# Reading an antibody interface on molybdopterin converting factor

The starting design is an antibody Fv modelled against the small subunit of molybdopterin converting factor from Actinomycetes, with the target's C-terminal tail tucked between its heavy and light chains.

Target: MAVVTVRYWAGAKRAAGVDHEMLAADTVGRLRAVLAERPALLQLSVVASFLVDGQRAHDTTALGDGAEVDVLPPFAGG

Starting design: VH: EVQLVQSGAEVKKPGSSVKVSCKASGGSSLDIPVSWVRQAPGQGLEWMGVILILFDIKNYAQKFQGRVTITADESTSTAYMELSSLRSEDTAVYYCAREFLDLDEGKTEIYWGQGTLVTVSS VL: NFMLTQPHSVSESPGKTVTISCTRSSGSIGFNVVQWYQQRPGSAPTTVIYDDDKRQSGVPDRFSGSIDSSSNSASLTISGLKTEDEADYYCQSSDYFILYAVFGGGTKLTVL

Predicted complex (target, then binder):
Amino acid sequence: MAVVTVRYWAGAKRAAGVDHEMLAADTVGRLRAVLAERPALLQLSVVASFLVDGQRAHDTTALGDGAEVDVLPPFAGG
Amino acid sequence: EVQLVQSGAEVKKPGSSVKVSCKASGGSSLDIPVSWVRQAPGQGLEWMGVILILFDIKNYAQKFQGRVTITADESTSTAYMELSSLRSEDTAVYYCAREFLDLDEGKTEIYWGQGTLVTVSS
Amino acid sequence: NFMLTQPHSVSESPGKTVTISCTRSSGSIGFNVVQWYQQRPGSAPTTVIYDDDKRQSGVPDRFSGSIDSSSNSASLTISGLKTEDEADYYCQSSDYFILYAVFGGGTKLTVL
Repeated sequence: MAVVTVRYWAGAKRAAGVDHEMLAADTVGRLRAVLAERPALLQLSVVASFLVDGQRAHDTTALGDGAEVDVLPPFAGG
Repeated sequence: EVQLVQSGAEVKKPGSSVKVSCKASGGSSLDIPVSWVRQAPGQGLEWMGVILILFDIKNYAQKFQGRVTITADESTSTAYMELSSLRSEDTAVYYCAREFLDLDEGKTEIYWGQGTLVTVSS
Repeated sequence: NFMLTQPHSVSESPGKTVTISCTRSSGSIGFNVVQWYQQRPGSAPTTVIYDDDKRQSGVPDRFSGSIDSSSNSASLTISGLKTEDEADYYCQSSDYFILYAVFGGGTKLTVL
């Protein structure tokens, strides 16, 4: 299991209750499932977009130890 | 600096379609949401829809469902909004709005295009 | 869907402070972020506040945003009012699950 830094953006910060945290996951899809286990993040986890070390990610994207993952709500507005 | 440049004003007949473009320049190259908003003369801002370019996910306001199509070209950083079956009440200024992600500064600032006047008249 | 309600107009003298409210009709304002946009006559909107209380780059620090969860509302506060602040102001919020955004009706600020 990789330990990654998860950073939350916009309304995801409010849902998570923190700006960032360390979580264990070896893929983005597993990380999404970890977030879904928390009631406050369940609905966000369904719609969230992920960056891994600043790069576009999919559920199959692998996570290495010390990876930086950004959790983005679908959009803030406009 | 971030700039959003939209296509020029258009005059359209009822029943036709219009396609407005919104090209981003400057700022981050990261894929980010693009929203489309319109404003009829003397009225407020009305949200039309959004595209999440990175994931090709779209949603439209119910009022425009079936008439609006929002698309994007990642290679040119350009989003498009097409509105069909135009009526006189579709006369408005059409805006794009785009958030830009700055990972180093932790910012998700929102920028607006200059607007595109679409006039629908017979 | 939800609505955002703003006062139709507000006015205040130069140098004073004004607060513009934005009340959400359903769903918690605390679960979604609020943006504030300024629109001068004949111009495109510009962002003044994003992410509830963060100033867009280039916006003076006399502009501030806040959230009041108990009244389910957001506020834009402008201190040290200047005549250049005369504009329409819109709040905007969203619903993450249906990917939908809503604007308030707008508030015309007059600086007397």

Binder residues carry H: (heavy) or L: (light), target residues have no prefix, and numbering is sequential along each chain. Both chains surround the tail, Pro73 to Gly78. CDR-H3 covers Trp9, CDR-H2 meets Ser49 and Arg56, and aspartates in CDR-L2 pair with Lys13 and Arg14. Every structure and outcome here is a computer prediction, with nothing measured in a laboratory.

## Around the tail

Q: L:Val33 rests against Ala10 and Ala76. Is tyrosine in its place likely to strengthen binding?

A: No, it probably weakens it greatly. The candidate cannot be placed reliably on the target, perhaps because the ring is too large for this space.

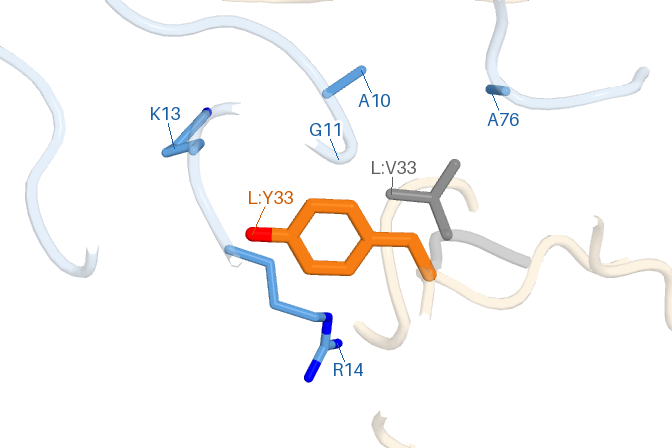
Tyrosine (orange) in place of L:Val33 (gray), with target residues including Ala10 and Ala76 in blue. These views use one predicted model apiece and draw its polar contacts as dashes; only those that persist from model to model count as bonds in the text.

Q: L:Gln35 hydrogen-bonds to the Ala76 backbone. With tyrosine in its place, is binding predicted to be tighter or looser?

A: Neither; it should bind about as well. Tyrosine lies against Ala76 and Gly77, and added packing may offset the lost hydrogen bonds to Ala76. The parent sequence, which changes only when a candidate improves on it, stays.

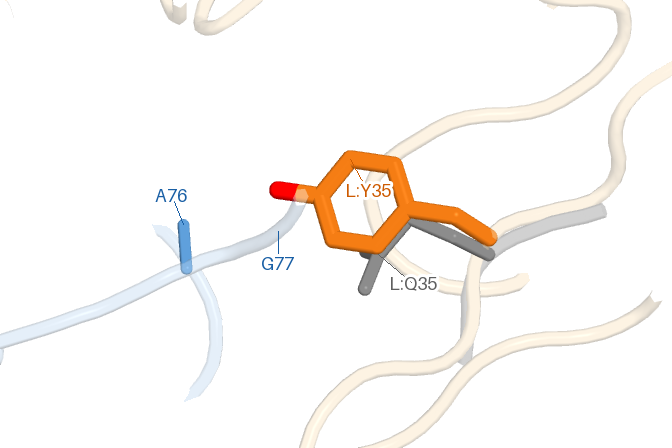
Tyrosine in place of L:Gln35, with Ala76 and Gly77.

Q: H:Pro33 contacts Phe75, and L:Phe97 contacts Gln43. What do aspartate in place of H:Pro33 and leucine in place of L:Phe97 together do to engagement?

A: They probably strengthen it, and both enter the parent sequence. Leucine reaches Val47 as well as Gln43, while aspartate only grazes Phe75. A better hydrophobic fit at Val47 is plausible, but neither replacement can be credited alone.

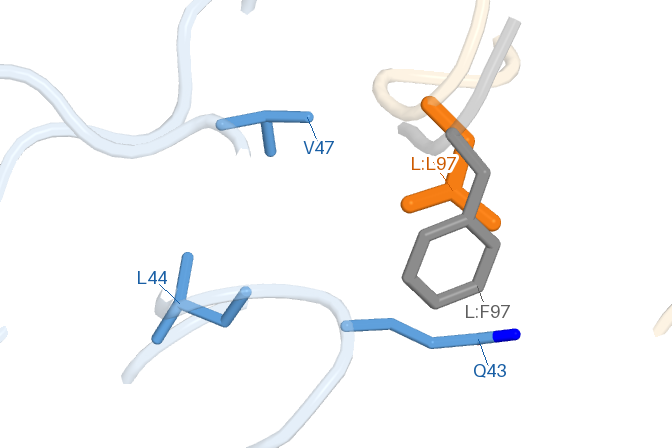
Leucine in place of L:Phe97, with Gln43, Leu44 and Val47.

## Near Trp9, Ala10 and Leu51

Q: H:Lys107 just brushes Trp9. Is tryptophan in its place likely to strengthen binding?

A: No, it is probably neutral. The new ring also makes only glancing contact, so its extra surface apparently goes unused.

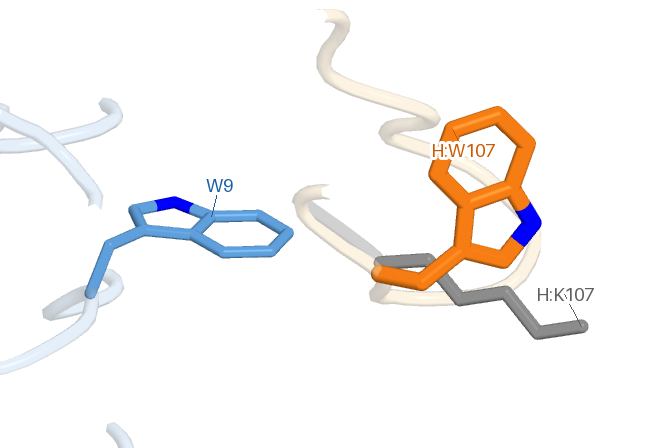
Tryptophan in place of H:Lys107, with Trp9.

Q: H:Ser35 skims Phe75 and Gly78, while L:Val33 meets Ala10 and Ala76. Would asparagine in place of H:Ser35, plus tyrosine in place of L:Val33, tighten or loosen binding?

A: Much looser binding is predicted, and no dependable complex emerges. The tyrosine is the likelier cause, since it has the same effect alone in the starting design.

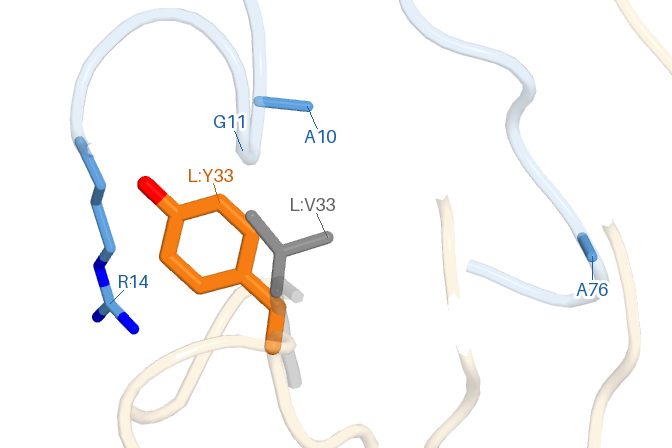
Tyrosine in place of L:Val33, with Ala10, Arg14 and Ala76.

Q: H:Leu30 sits against Leu51. What follows for engagement with glutamine in its place?

A: Probably much weaker engagement. Glutamine hardly reaches Leu51 or Gly54, suggesting that a polar amide cannot stand in for the hydrophobic contact between two leucines.

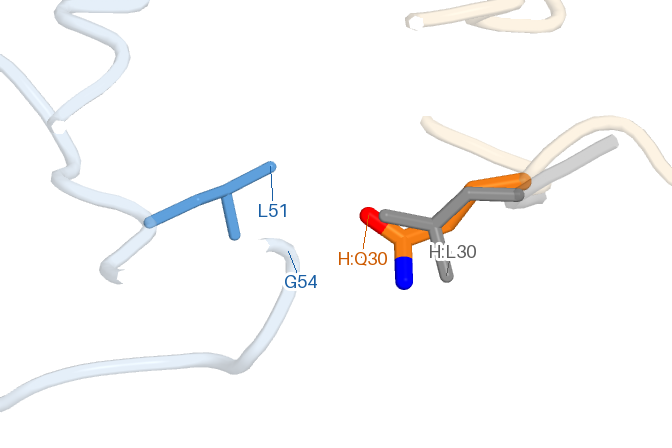
Glutamine in place of H:Leu30, with Leu51 and Gly54.

## Between Val47 and Phe75

Q: L:Tyr96 spans Leu44, Val47, Pro73 and Pro74. Is isoleucine in its place likely to strengthen binding?

A: No, probably neutral. Isoleucine keeps only Pro74, and the salt bridge from L:Asp51 to Lys13 disappears. Gains elsewhere, including a hydrogen bond from H:Ser35 to the Gly78 backbone, may compensate.

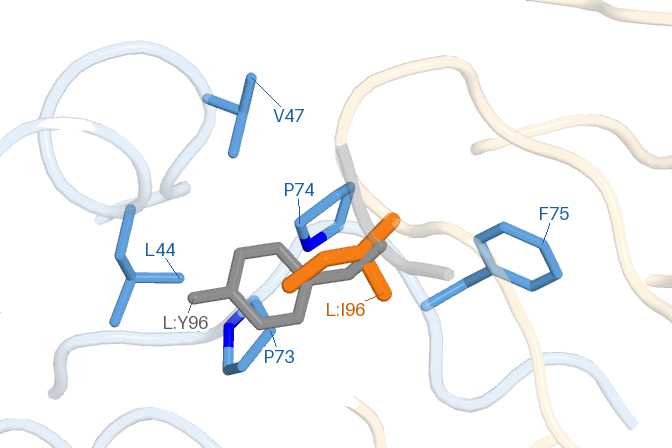
Isoleucine in place of L:Tyr96, with Leu44, Val47, Pro73 and Pro74.

Q: H:Phe55 leans on Ser49 and Arg56. Would arginine in its place make binding tighter or looser?

A: Neither, by prediction. Arginine contacts Ala48 and Ser49 and hydrogen-bonds to the Val46 and Ala48 backbones. It also brings a positive charge near Arg32, which, with contacts lost elsewhere, may cancel the benefit.

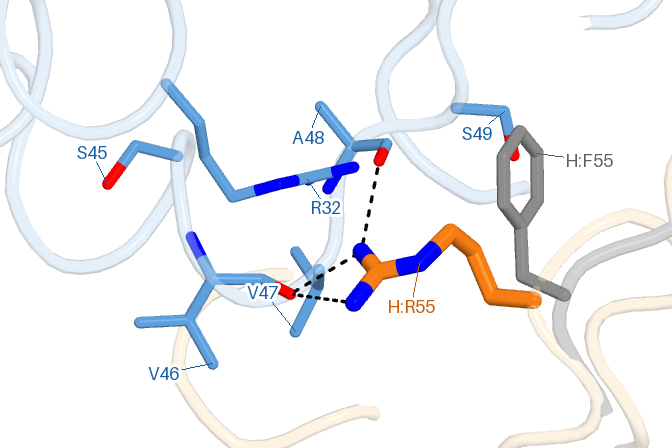
Arginine in place of H:Phe55, with Arg32, Val46, Ala48 and Ser49, the old binder overlaid on the new pose.

Q: H:Val50 lies against Phe75. How would leucine in its place affect engagement?

A: It probably weakens it. Leucine merely grazes Ala76, and L:Leu99 also loses Phe75. Although still hydrophobic, the longer side chain may unsettle the seating of that ring.

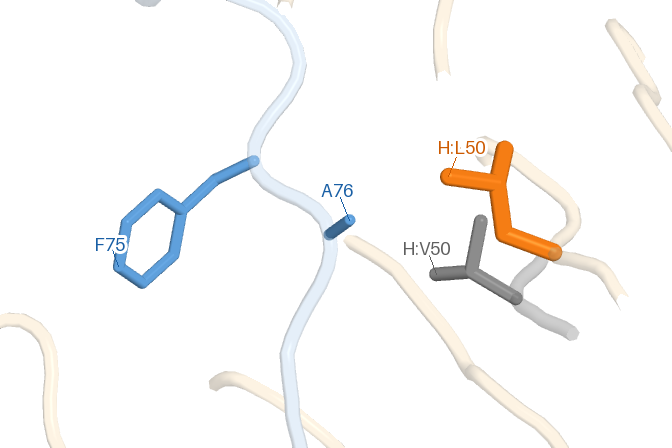
Leucine in place of H:Val50, with Phe75 and Ala76.

## The first strand and the helices

Q: L:Asp51 forms a salt bridge with Lys13. Is glutamine in its place likely to strengthen binding?

A: No, it probably weakens it sharply, leaving no trustworthy pose. A short acidic side chain plausibly suits this basic helix. Earlier candidates lose the same bridge without evident cost, however, so that contact is not the whole explanation.

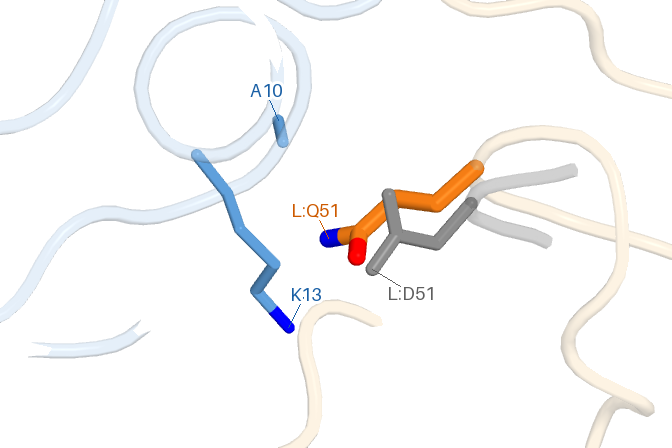
Glutamine in place of L:Asp51, with Ala10 and Lys13.

Q: H:Leu103 covers Trp9, and its backbone hydrogen-bonds to Arg7. With asparagine in its place, would the candidate bind more tightly or more loosely?

A: Far more loosely, the prediction says, and its placement is uncertain. Asparagine is close to leucine in size, which points to lost hydrophobic contact with the indole ring.

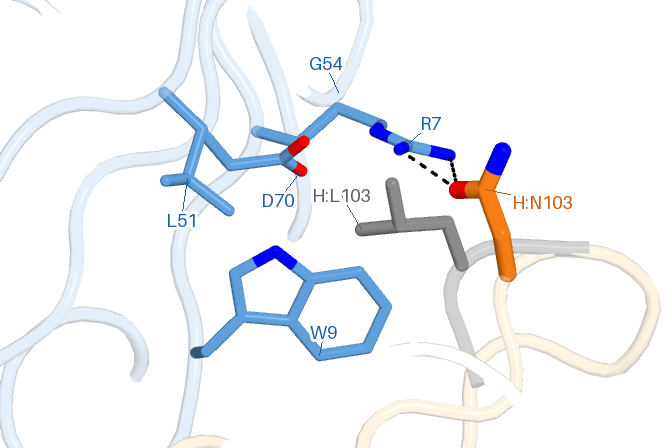
Asparagine in place of H:Leu103, with Arg7, Trp9 and Leu51.

Q: L:Phe31 scarcely meets Gly11. What does tyrosine in its place mean for engagement?

A: Probably no change. Tyrosine brushes Gly11, Arg14, Ala15 and Gln43, apparently too lightly to matter.

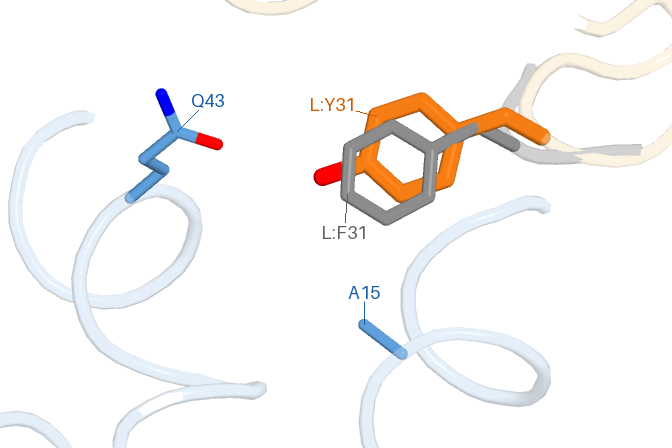
Tyrosine in place of L:Phe31, with Ala15 and Gln43.

Q: L:Tyr96 contacts Leu44, Val47, Pro73 and Pro74, while L:Leu97 contacts Gln43 and Val47. Is aspartate in place of each likely to strengthen binding?

A: No, it probably weakens it severely. L:Asp96 makes a backbone hydrogen bond to Gln43, which L:Asp97 only skims, and the hydrophobic contacts vanish. Carboxylates likely suit this nonpolar patch poorly, though their separate effects are unknown.

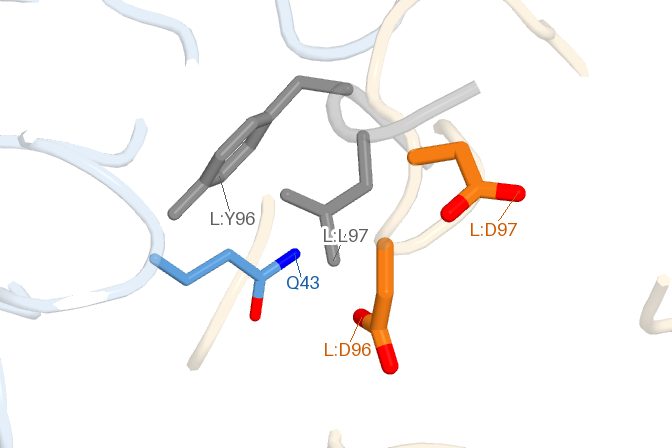
Aspartates in place of L:Tyr96 and L:Leu97, with Gln43, the old binder overlaid on the new pose.

Q: H:Leu103 meets Trp9 and Arg7, and the L:Gly30 backbone hydrogen-bonds to Arg14. Would aspartate in place of H:Leu103, with leucine in place of L:Gly30, tighten or loosen binding?

A: Much looser binding is expected, with no reliable arrangement to inspect. Another polar residue facing Trp9 could explain this, as with asparagine, but losing the flexible glycine may contribute.

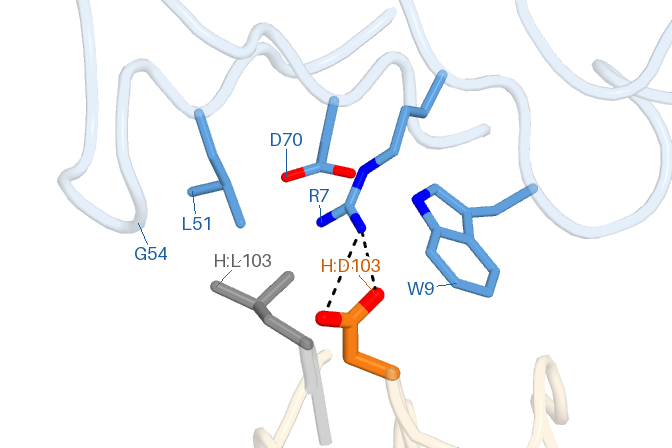
Aspartate in place of H:Leu103, with Arg7, Trp9 and Asp70.

## CDR-H3 beside Trp9

Q: H:Thr108 touches Trp9. What is the consequence for engagement of tryptophan in its place?

A: Probably stronger engagement, and the replacement joins the parent sequence. The indole reaches Trp9, Ala10, Leu72, Pro73, Phe75 and Ala76, plausibly filling a nonpolar space between the first strand and the tail.

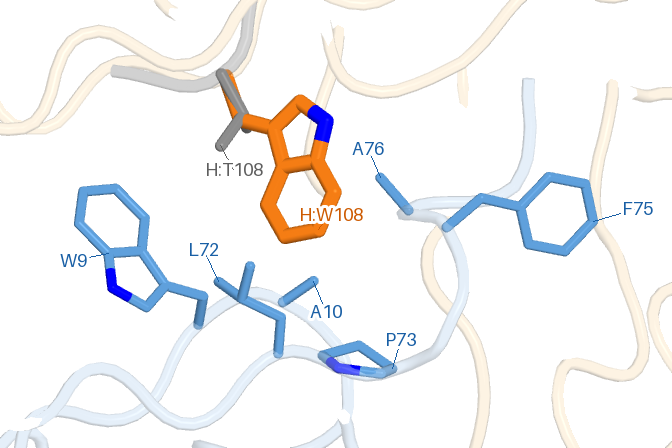
Tryptophan in place of H:Thr108, with Trp9, Leu72 and Phe75.

Q: H:Gly106 makes only faint contact with Trp9. Is tyrosine in its place likely to strengthen binding?

A: Yes, likely, and it is carried forward. Tyrosine lies against Arg7, Trp9 and Asp19 and hydrogen-bonds to the Tyr8 backbone. A ring with a polar tip seems to suit a site offering both packing surface and a backbone partner.

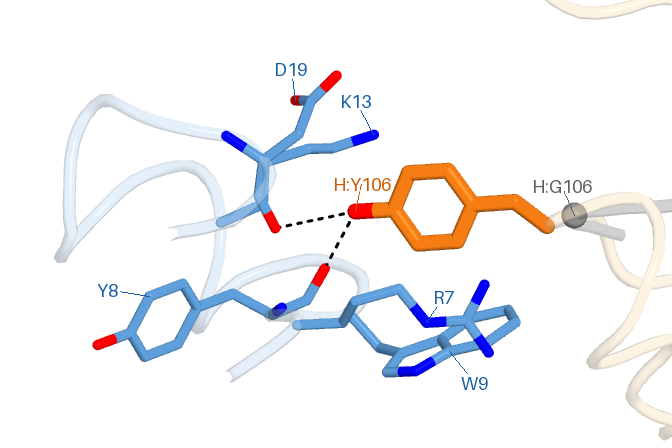
Tyrosine in place of H:Gly106, with Arg7, Tyr8, Trp9 and Asp19.

Q: H:Asp102 hardly contacts Trp9. With valine in its place, would binding be tighter or looser?

A: Neither; predicted binding is about the same, so aspartate stays. Valine is just as peripheral, which may be why removing the charge matters little.

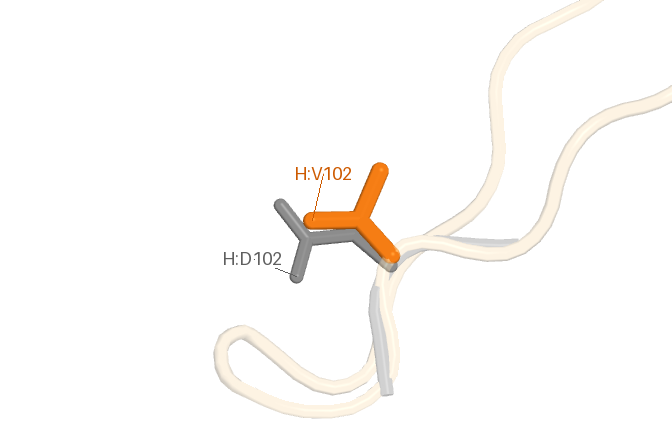
Valine in place of H:Asp102, with no target residue near enough to draw.

## The whole interface

The best design combines H:Asp33, L:Leu97, H:Trp108 and H:Tyr106, and its predicted binding is far better than the starting design's.

Final design: VH: EVQLVQSGAEVKKPGSSVKVSCKASGGSSLDIDVSWVRQAPGQGLEWMGVILILFDIKNYAQKFQGRVTITADESTSTAYMELSSLRSEDTAVYYCAREFLDLDEYKWEIYWGQGTLVTVSS VL: NFMLTQPHSVSESPGKTVTISCTRSSGSIGFNVVQWYQQRPGSAPTTVIYDDDKRQSGVPDRFSGSIDSSSNSASLTISGLKTEDEADYYCQSSDYLILYAVFGGGTKLTVL

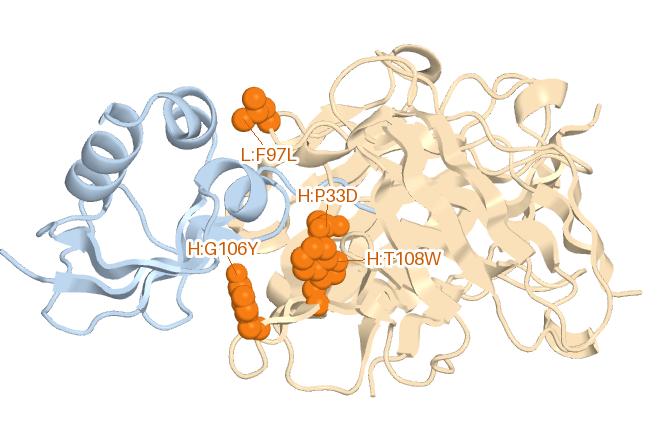
The final complex, with the target pale blue, the binder pale orange and side chains that differ from the start as orange spheres.

This interface is modelled confidently, although individual contacts shift between models. Here H:Trp108 keeps only Trp9, and L:Tyr96 faces Gly11 and Ala15.

The predictions favor surrounding Trp9 with hydrophobic and aromatic side chains: leucine at H:103, tyrosine at H:106 and tryptophan at H:108. They also favor leucine at H:30 against Leu51, compact valines at H:50 and L:33, and aspartate at L:51 beside Lys13 and Arg14. Positions L:96 and L:97 appear to want largely nonpolar side chains, with the gain from L:Leu97 seen only alongside H:Asp33.

They argue against polar replacements at H:30 or H:103, paired aspartates at L:96 and L:97, glutamine at L:51, and extra bulk at either valine. The replacements tried at the fringe, at H:102, H:107 and L:31, are predicted to offer little.